The target is a PTS EIIB type-3 domain-containing protein from Vagococcus, possibly just one domain of it. Its binding site combines a hydrophobic loop with neighbouring helices bearing both polar and nonpolar side chains.

Target sequence: MKKAILIYGPTPILFGIGNNKKLVKAVQTKINEEGLHWEFDFDSTESDPEAILKQGNALIVVLPTLELTFDKSLLPQDQLLQLSSLEYHQNDISRIIAFMKKN

The starting 94-residue minibinder: SNESASMVIRIAEIMIKYLEKKGDLKHAKIIAGYLKRFKKKVKKYGAKNLAKDPDVILISMSANDLIDHLEKVDPKKAKKLDKLLDKGLKKISQ

Folding the sequences together gives this model.
């Protein structure tokens, strides 16, 4: 069982978690439909790269808002997936699922 | 492009007007700040590399959150803003 997390950062309730839940749910649903041996959930580390590494995450998905501010330098670059604003808006999870199928 | 920048500005203005009308002045001021910085960058540097511009990203992500809220309280306005955002992001990605 491999773990993947969404790095989302803190947001106000009005501008917050609603669409992020939609994204997480879409990925979890697709994992179940295709029988993938993966888990996907929200980051619980407050976006701390050292803690993220210690959790043994095999995939780290980064929201568009964090593209320039989340410190990716401490993490394996082949395990990072930076979402674009268009992918997020369209709830386009295809690159996430493709990664899980190949790894 | 200048068209892509105009769409970002339009989206932000719609959001600010709605938030002010609903009395959510805190979030309206936050969006206005993103828009102000974005306009300064466009004036100084032109409408370049919008897909990676932090204020464009903040405006678009805030728009997604507002659309999700609007789907619950004003679905017609949610659909209108959603279409505008989709068009804007597609232009930015070209």
């Amino acid at each position: 069982m491999k773990k993947a997390i969404l790095i989302y950062g803190p947001t106000p309730i009005l501008f917050g978690i609603g669409n992020n839940k939609k994204l997480v749910k879409a990925v979890q649903t697709k994992i179940n439909e295709e029988g993938l041996h993966w888990e996907f959930d929200f980051d619980s580390t407050e976006s701390d790269p050292e803690a993220i590494l210690k959790q043994g995450n095999a995939l780290i998905v980064v929201l568009p808002t964090l593209e320039l501010t989340f410190d990716k330098s401490l993490l394996p670059q082949d395990q990072l997936l930076q979402l674009s604003s268009l992918e997020y808006h369209q709830n386009d999870i295809s690159r996430i699922i493709a990664f899980m199928k190949k790894n | 492009s200048n068209e892509s920048a105009s769409m970002v500005i339009r989206i932000a203005e719609i959001m600010i007007k709605y938030l002010e009308k609903k009395g959510d002045l805190k979030h309206a001021k936050i969006i206005a700040g993103y828009l102000k910085r974005f306009k300064k960058k466009v004036k100084k540097y032109g409408a370049k590399n919008l897909a990676k511009d932090p204020d464009v990203i903040l405006i678009s992500m805030s728009a997604n959150d507002l659309i999700d809220h609007l789907e619950k309280v004003d679905p017609k306005k949610a659909k209108k803003l959603d279409k505008l955002l989709d068009k804007g992001l597609k232009k930015i990605s070209q």

At the start, binder helix 2 met the target's loop at L14 and F15, helix 3 lay across target P64, T65 and Y88, and helix 4 covered target L86 and H89. All structures and binding outcomes here came from computation, not measurement.

## Candidate 1

The H27→F/H69→P variant was predicted to be a far weaker binder than the starting design. Binder H27 had rested against target L14 and F15, whereas phenylalanine kept only L14. Position 69 made no lasting contact either way, but proline may have disturbed helix 3, where S60 lost its hydrogen bond to target S85.

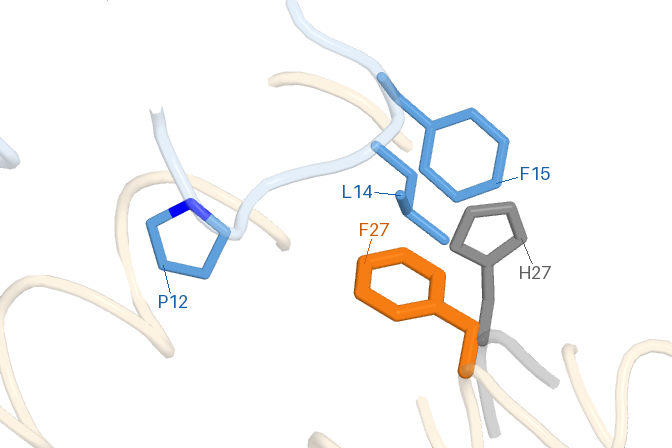
H27→F near target P12, L14 and F15, with the old side chain gray, the new one orange and target residues blue. Throughout, dashed lines are the polar contacts of just the one model drawn; only those that persist from model to model count as bonds in the text.

## Candidate 2

With D86→Q/S93→K, predicted binding fell sharply. Binder D86 had leaned on target H89 and hydrogen-bonded to Q90, while S93 only grazed target L86. No reliable complex emerged, so the new contacts were unknown.

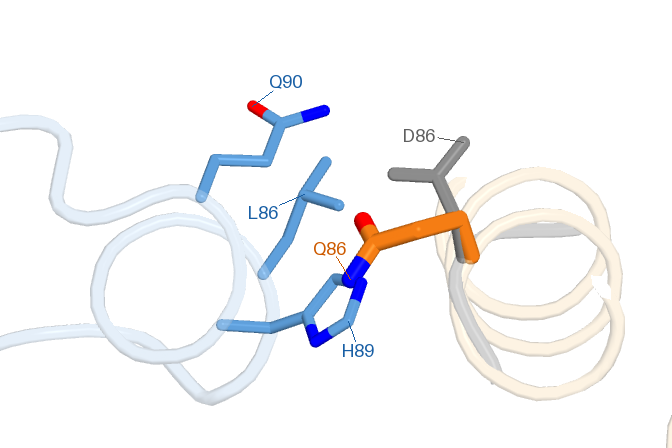
D86→Q overlaid on the earlier pose, beside target L86, H89 and Q90.

## Candidate 3

P54→N/L89→K left the binder's modelled hold much looser. Binder P54 had sat against target L68, and L89 against target S85, L86 and H89. The variant could not be placed with confidence, plausibly because two nonpolar contact residues had become polar or charged.

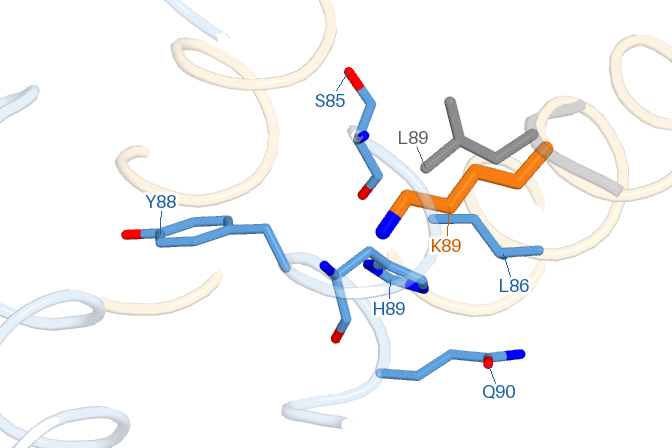
L89→K overlaid on the earlier pose, among target S85, L86, Y88, H89 and Q90.

## Candidate 4

With K36→N/L58→N/L66→I built in, the binder was predicted to be a tighter partner. In helix 3, position 58 traded a faint touch on target T65 for packing against P12, and position 66 gave up its marginal contact with target F15. Position 36, in helix 2, stayed out of the interface. Binder D68 also gained a hydrogen bond to target N19, so the benefit may have been partly indirect. All three substitutions were carried forward as the running best.

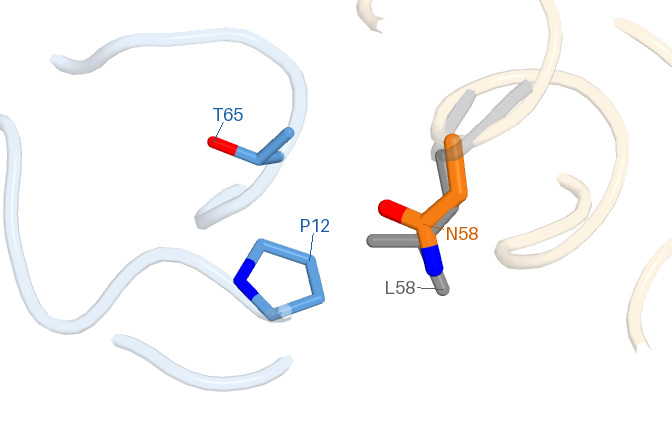
L58→N beside target P12 and T65.

## Candidate 5

The I31→T/L89→I variant was computed to bind far more weakly than the running best. Binder I31 had no stable contact at this stage, while L89 still met target S85, L86 and H89. Isoleucine branches nearer the backbone and may have fitted that patch poorly, though there was no trustworthy complex to check.

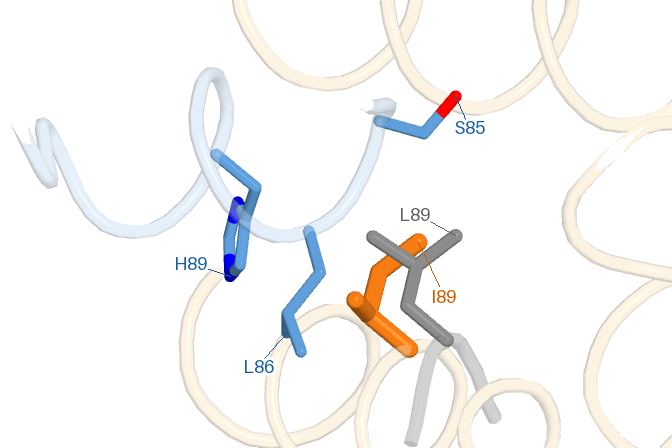
L89→I with target S85, L86 and H89.

## Candidate 6

Expected binding dropped steeply with K52→D/N64→Q. The binder's loop residue K52 had formed a salt bridge with target E67, and aspartate put two negative charges together instead, a likely penalty. Binder Q64 kept the hydrogen bond to target H89 but lost the packing against Y88 and H89. The bond from binder D68 to target N19 also disappeared, and new contacts with target L14 did not compensate.

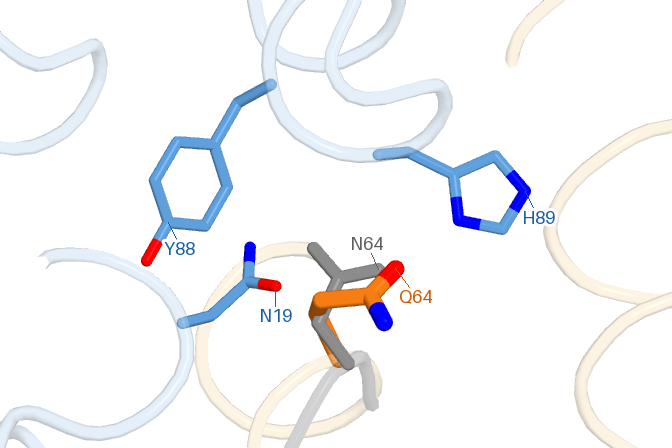
N64→Q with target N19, Y88 and H89.

## Candidate 7

K52→L/I57→S/S93→I greatly loosened the predicted grip. Leucine could not keep the salt bridge to target E67, and the small serine at 57 retained target T65 but lost P64. These losses apparently outweighed any benefit from binder I93 settling against target L86.

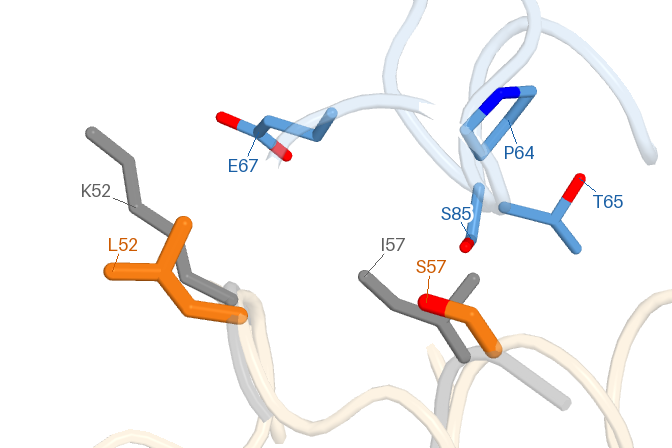
I57→S and K52→L near target P64, T65, E67 and S85.

## Candidate 8

Introducing A51→R/I67→M/D68→E gave the target a far looser partner in the prediction. Of the three original residues, only D68 had a well-defined interaction, its hydrogen bond to target N19. Lengthening that side chain may have hurt, but without a dependable complex the cause stayed open.

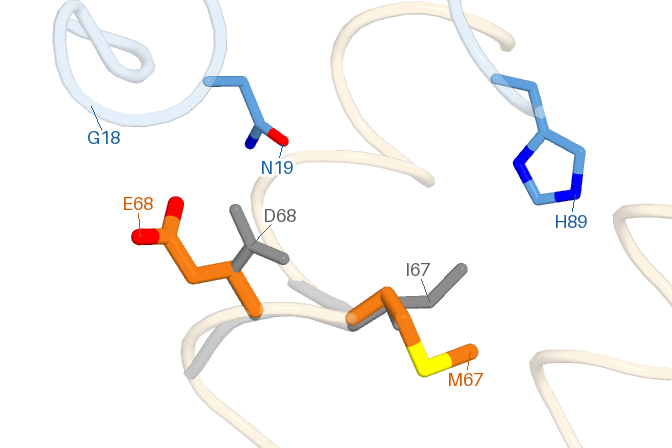
D68→E and I67→M overlaid on the earlier pose, near target G18, N19 and H89.

## Candidate 9

The M61→Y/S62→A variant was a stronger predicted binder than the running best. In the middle of helix 3, M61 had lain against target P64, T65 and Y88. Tyrosine kept the last two and added a hydrogen bond to target N20, suggesting that a ring with a polar tip suited this partly polar surface. Binder A62 merely brushed target I13, though its contribution was not tested separately. Both substitutions joined the running best.

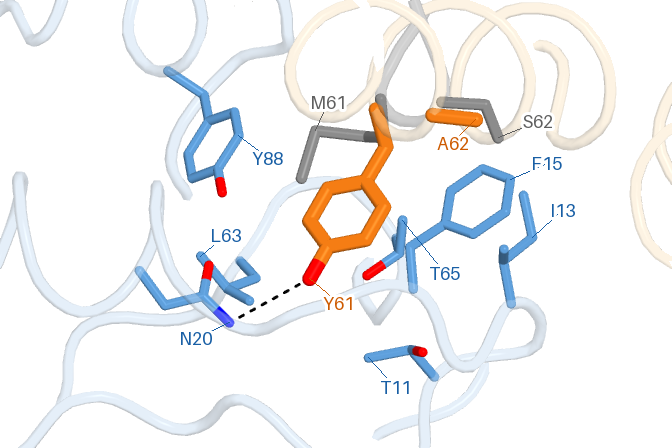
M61→Y and S62→A among target T11, I13, F15, N20, L63, T65 and Y88.

## Candidate 10

Computed binding went far down with A62→P/L85→I/L89→V. Both helix 4 leucines had pressed against target H89, with L89 also reaching target S85 and L86. No convincing bound arrangement was found. A proline within helix 3 and two beta-branched residues in helix 4 could each have distorted the binding face.

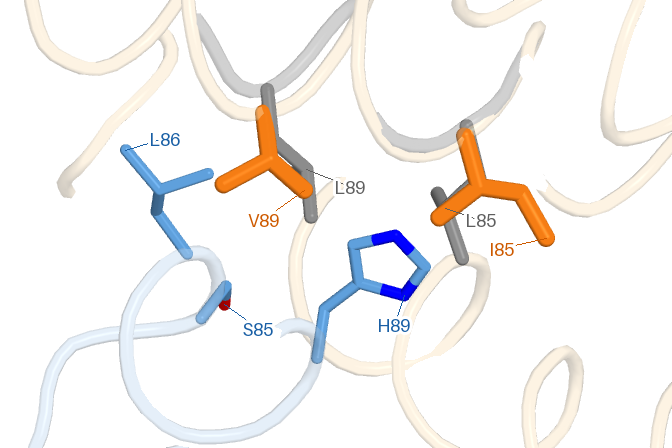
L89→V and L85→I overlaid on the earlier pose, beside target S85, L86 and H89.

## Candidate 11

I31→L/A62→I/L89→I left the expected hold much looser. Binder L31 made no lasting contact, but I62 reached target P12 and L14, and D65 shifted its hydrogen bonding from the backbone of target G16 to that of L14 and F15. Meanwhile, binder positions 89 and 60 both lost target S85, and K90 lost target L86. Gains at the loop may have come at the expense of the helical patch.

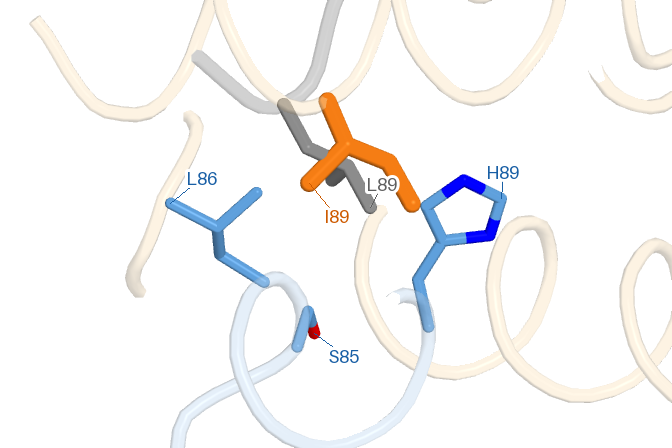
L89→I beside target S85, L86 and H89.

## Candidate 12

Adding A51→E/H69→R made the binder a tighter partner, by prediction. Neither position had been in steady contact, and now E51 just skimmed target S84 and R69 target F15. Such light touches hardly explain the gain, although binder Y61 also picked up target G16 and L63, perhaps reflecting better seating. This pair was kept in the new running best.

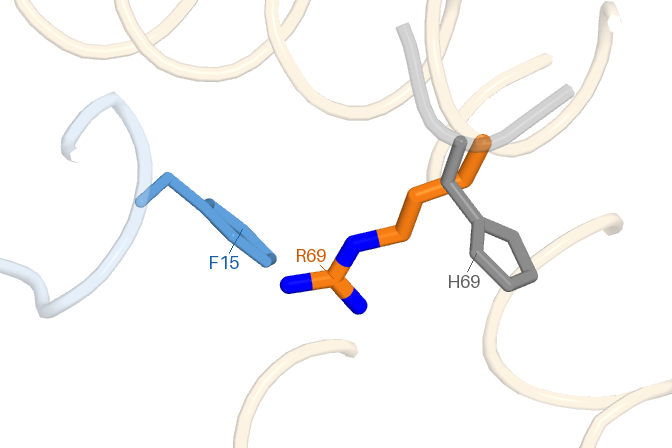
H69→R beside target F15.

## Candidate 13

The A47→G/N58→P/D68→E variant was modelled as a far weaker binder than the running best. By now, binder D68 had a salt bridge to target K22 as well as its bond to N19. Glutamate engaged target G18 and N19 but lost the bridge. Binder P58 nestled against target P12 and I13 yet may have strained helix 3, while G47 stayed out of contact.

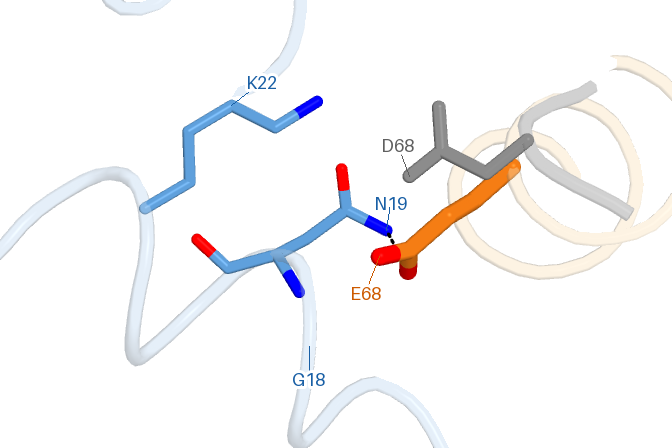
D68→E with target G18, N19 and K22.

## Candidate 14

With D68→Q/K90→W, predicted binding decreased greatly. Neutral glutamine still hydrogen-bonded to target N19 but could not form the salt bridge with K22. Tryptophan simply rested on target L86, as lysine had. The missing charge pair was a plausible cause, though the bulky tryptophan could not be ruled out.

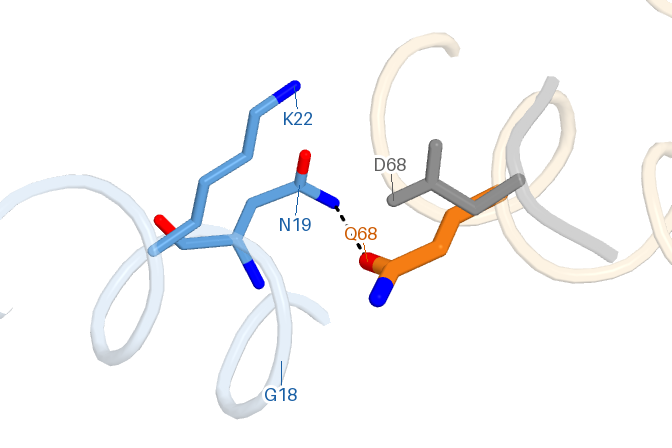
D68→Q with target G18, N19 and K22.

## Candidate 15

I67→V/D68→P made the computed grip far looser. Binder I67 had only grazed target H89, whereas D68 had held target N19 and K22. Proline can supply neither of those polar interactions and tends to break helices, which may be why no reliable complex appeared.

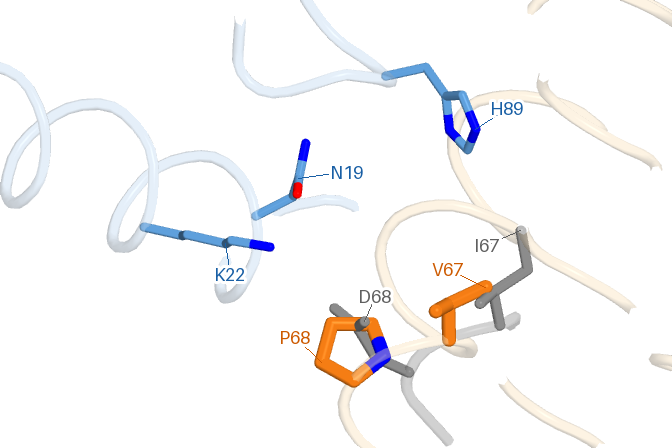
D68→P and I67→V near target N19, K22 and H89.

## Candidate 16

With H27→I/D65→L/S93→Q in place, the binder was expected to be a looser partner. Positions 27 and 65 both stayed on target F15, with L65 adding target N19, and Q93 closed in on target L86. However, binder Y61 lost target G16 and L63, so the cost may have been a poorer central fit.

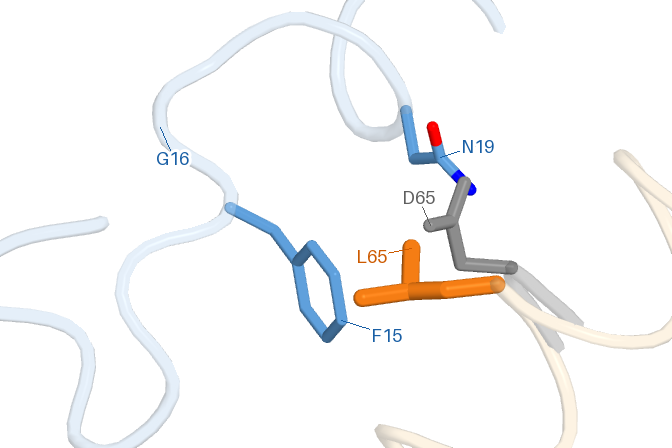
D65→L with target F15, G16 and N19.

## Candidate 17

The R69→M/D82→N/L85→Y variant was predicted to bind much more weakly than the running best. Binder R69 and D82 had made only glancing contacts, but L85 had sat directly against target H89. Tyrosine may have been too large there, although the complex was too uncertain to show it.

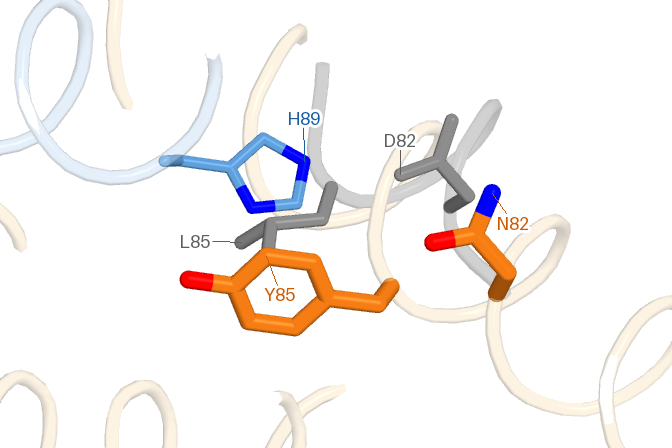
L85→Y and D82→N beside target H89.

## Candidate 18

Modelled binding went down with Y34→N/I57→H/D86→Q. Binder H57 preserved the packing against target P64 and T65 and added hydrogen bonds to E67 and S85. Against that, position 34 lost target I13, and position 86 its bond to target Q90. Hydrogen bonds from binder S60 to target S85 and from the binder's N64 backbone to target N19 also vanished. Together, the losses seem to have outweighed the gains.

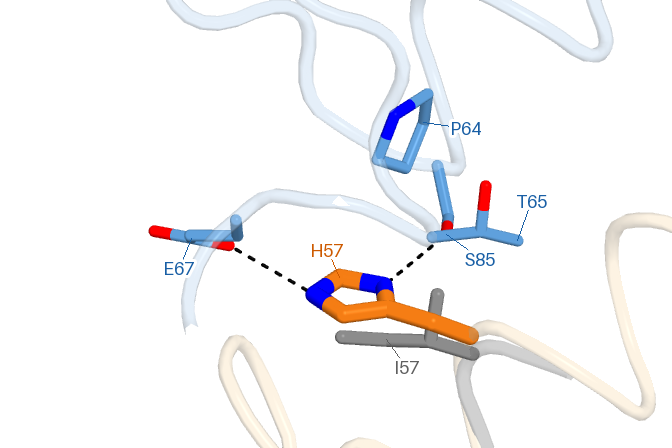
I57→H with target P64, T65, E67 and S85.

## Candidate 19

Building in Y34→R/D86→Q/S93→N gave the target a much looser predicted partner. The substitutions removed the aromatic ring that had met target I13 and the aspartate that had bonded to target Q90, along with a serine at the edge of target L86. No credible complex formed to show which mattered most.

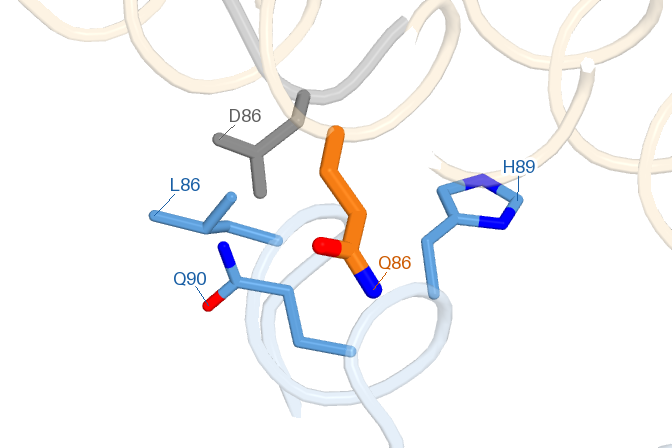
D86→Q overlaid on the earlier pose, near target L86, H89 and Q90.

## The final design

Candidate 12 was the overall best, with far better predicted binding than the start. It carried K36→N/A51→E/L58→N/M61→Y/S62→A/L66→I/H69→R.

Final sequence: SNESASMVIRIAEIMIKYLEKKGDLKHAKIIAGYLNRFKKKVKKYGAKNLEKDPDVINISYAANDIIDRLEKVDPKKAKKLDKLLDKGLKKISQ

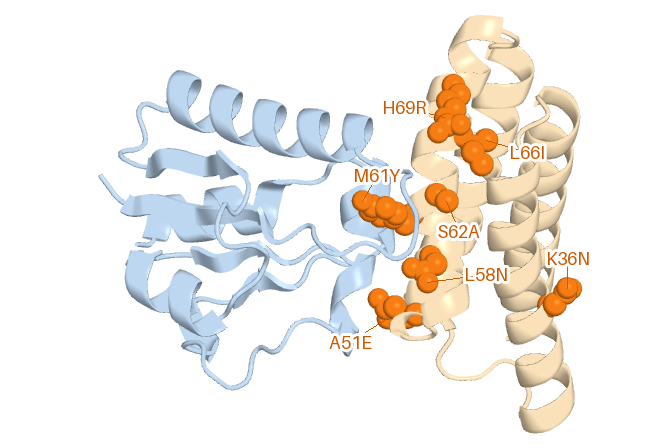
The final complex, with the target pale blue, the binder pale orange and side chains that differ from the start as orange spheres.

## What this target wants

Because substitutions always came in groups, preferences at single positions remain inferences. The predictions favored an interface centred on binder helix 3, with a hydrophobic I57 against target P64 and T65, and a tyrosine at 61 that packed broadly while bonding to target N20. Short polar side chains completed that face: S60 for target S85, N64 for target H89, and D68 for target N19 and K22.

Around this core, they favored a positive K52 opposite target E67, P54 against target L68, and Y34 against target I13, with binder H27, I31, A62, D65 and I66 surrounding target F15. On helix 4, they favored leucines at 85 and 89 over the patch around target H89, and an aspartate at 86 for target Q90.

The predictions argued against new prolines in helix 3, removing the positive charge at 52, lengthening or neutralizing the aspartates at 68 and 86, and putting a charged or beta-branched residue at 89. Extra contacts elsewhere did not rescue the candidates that made those trades.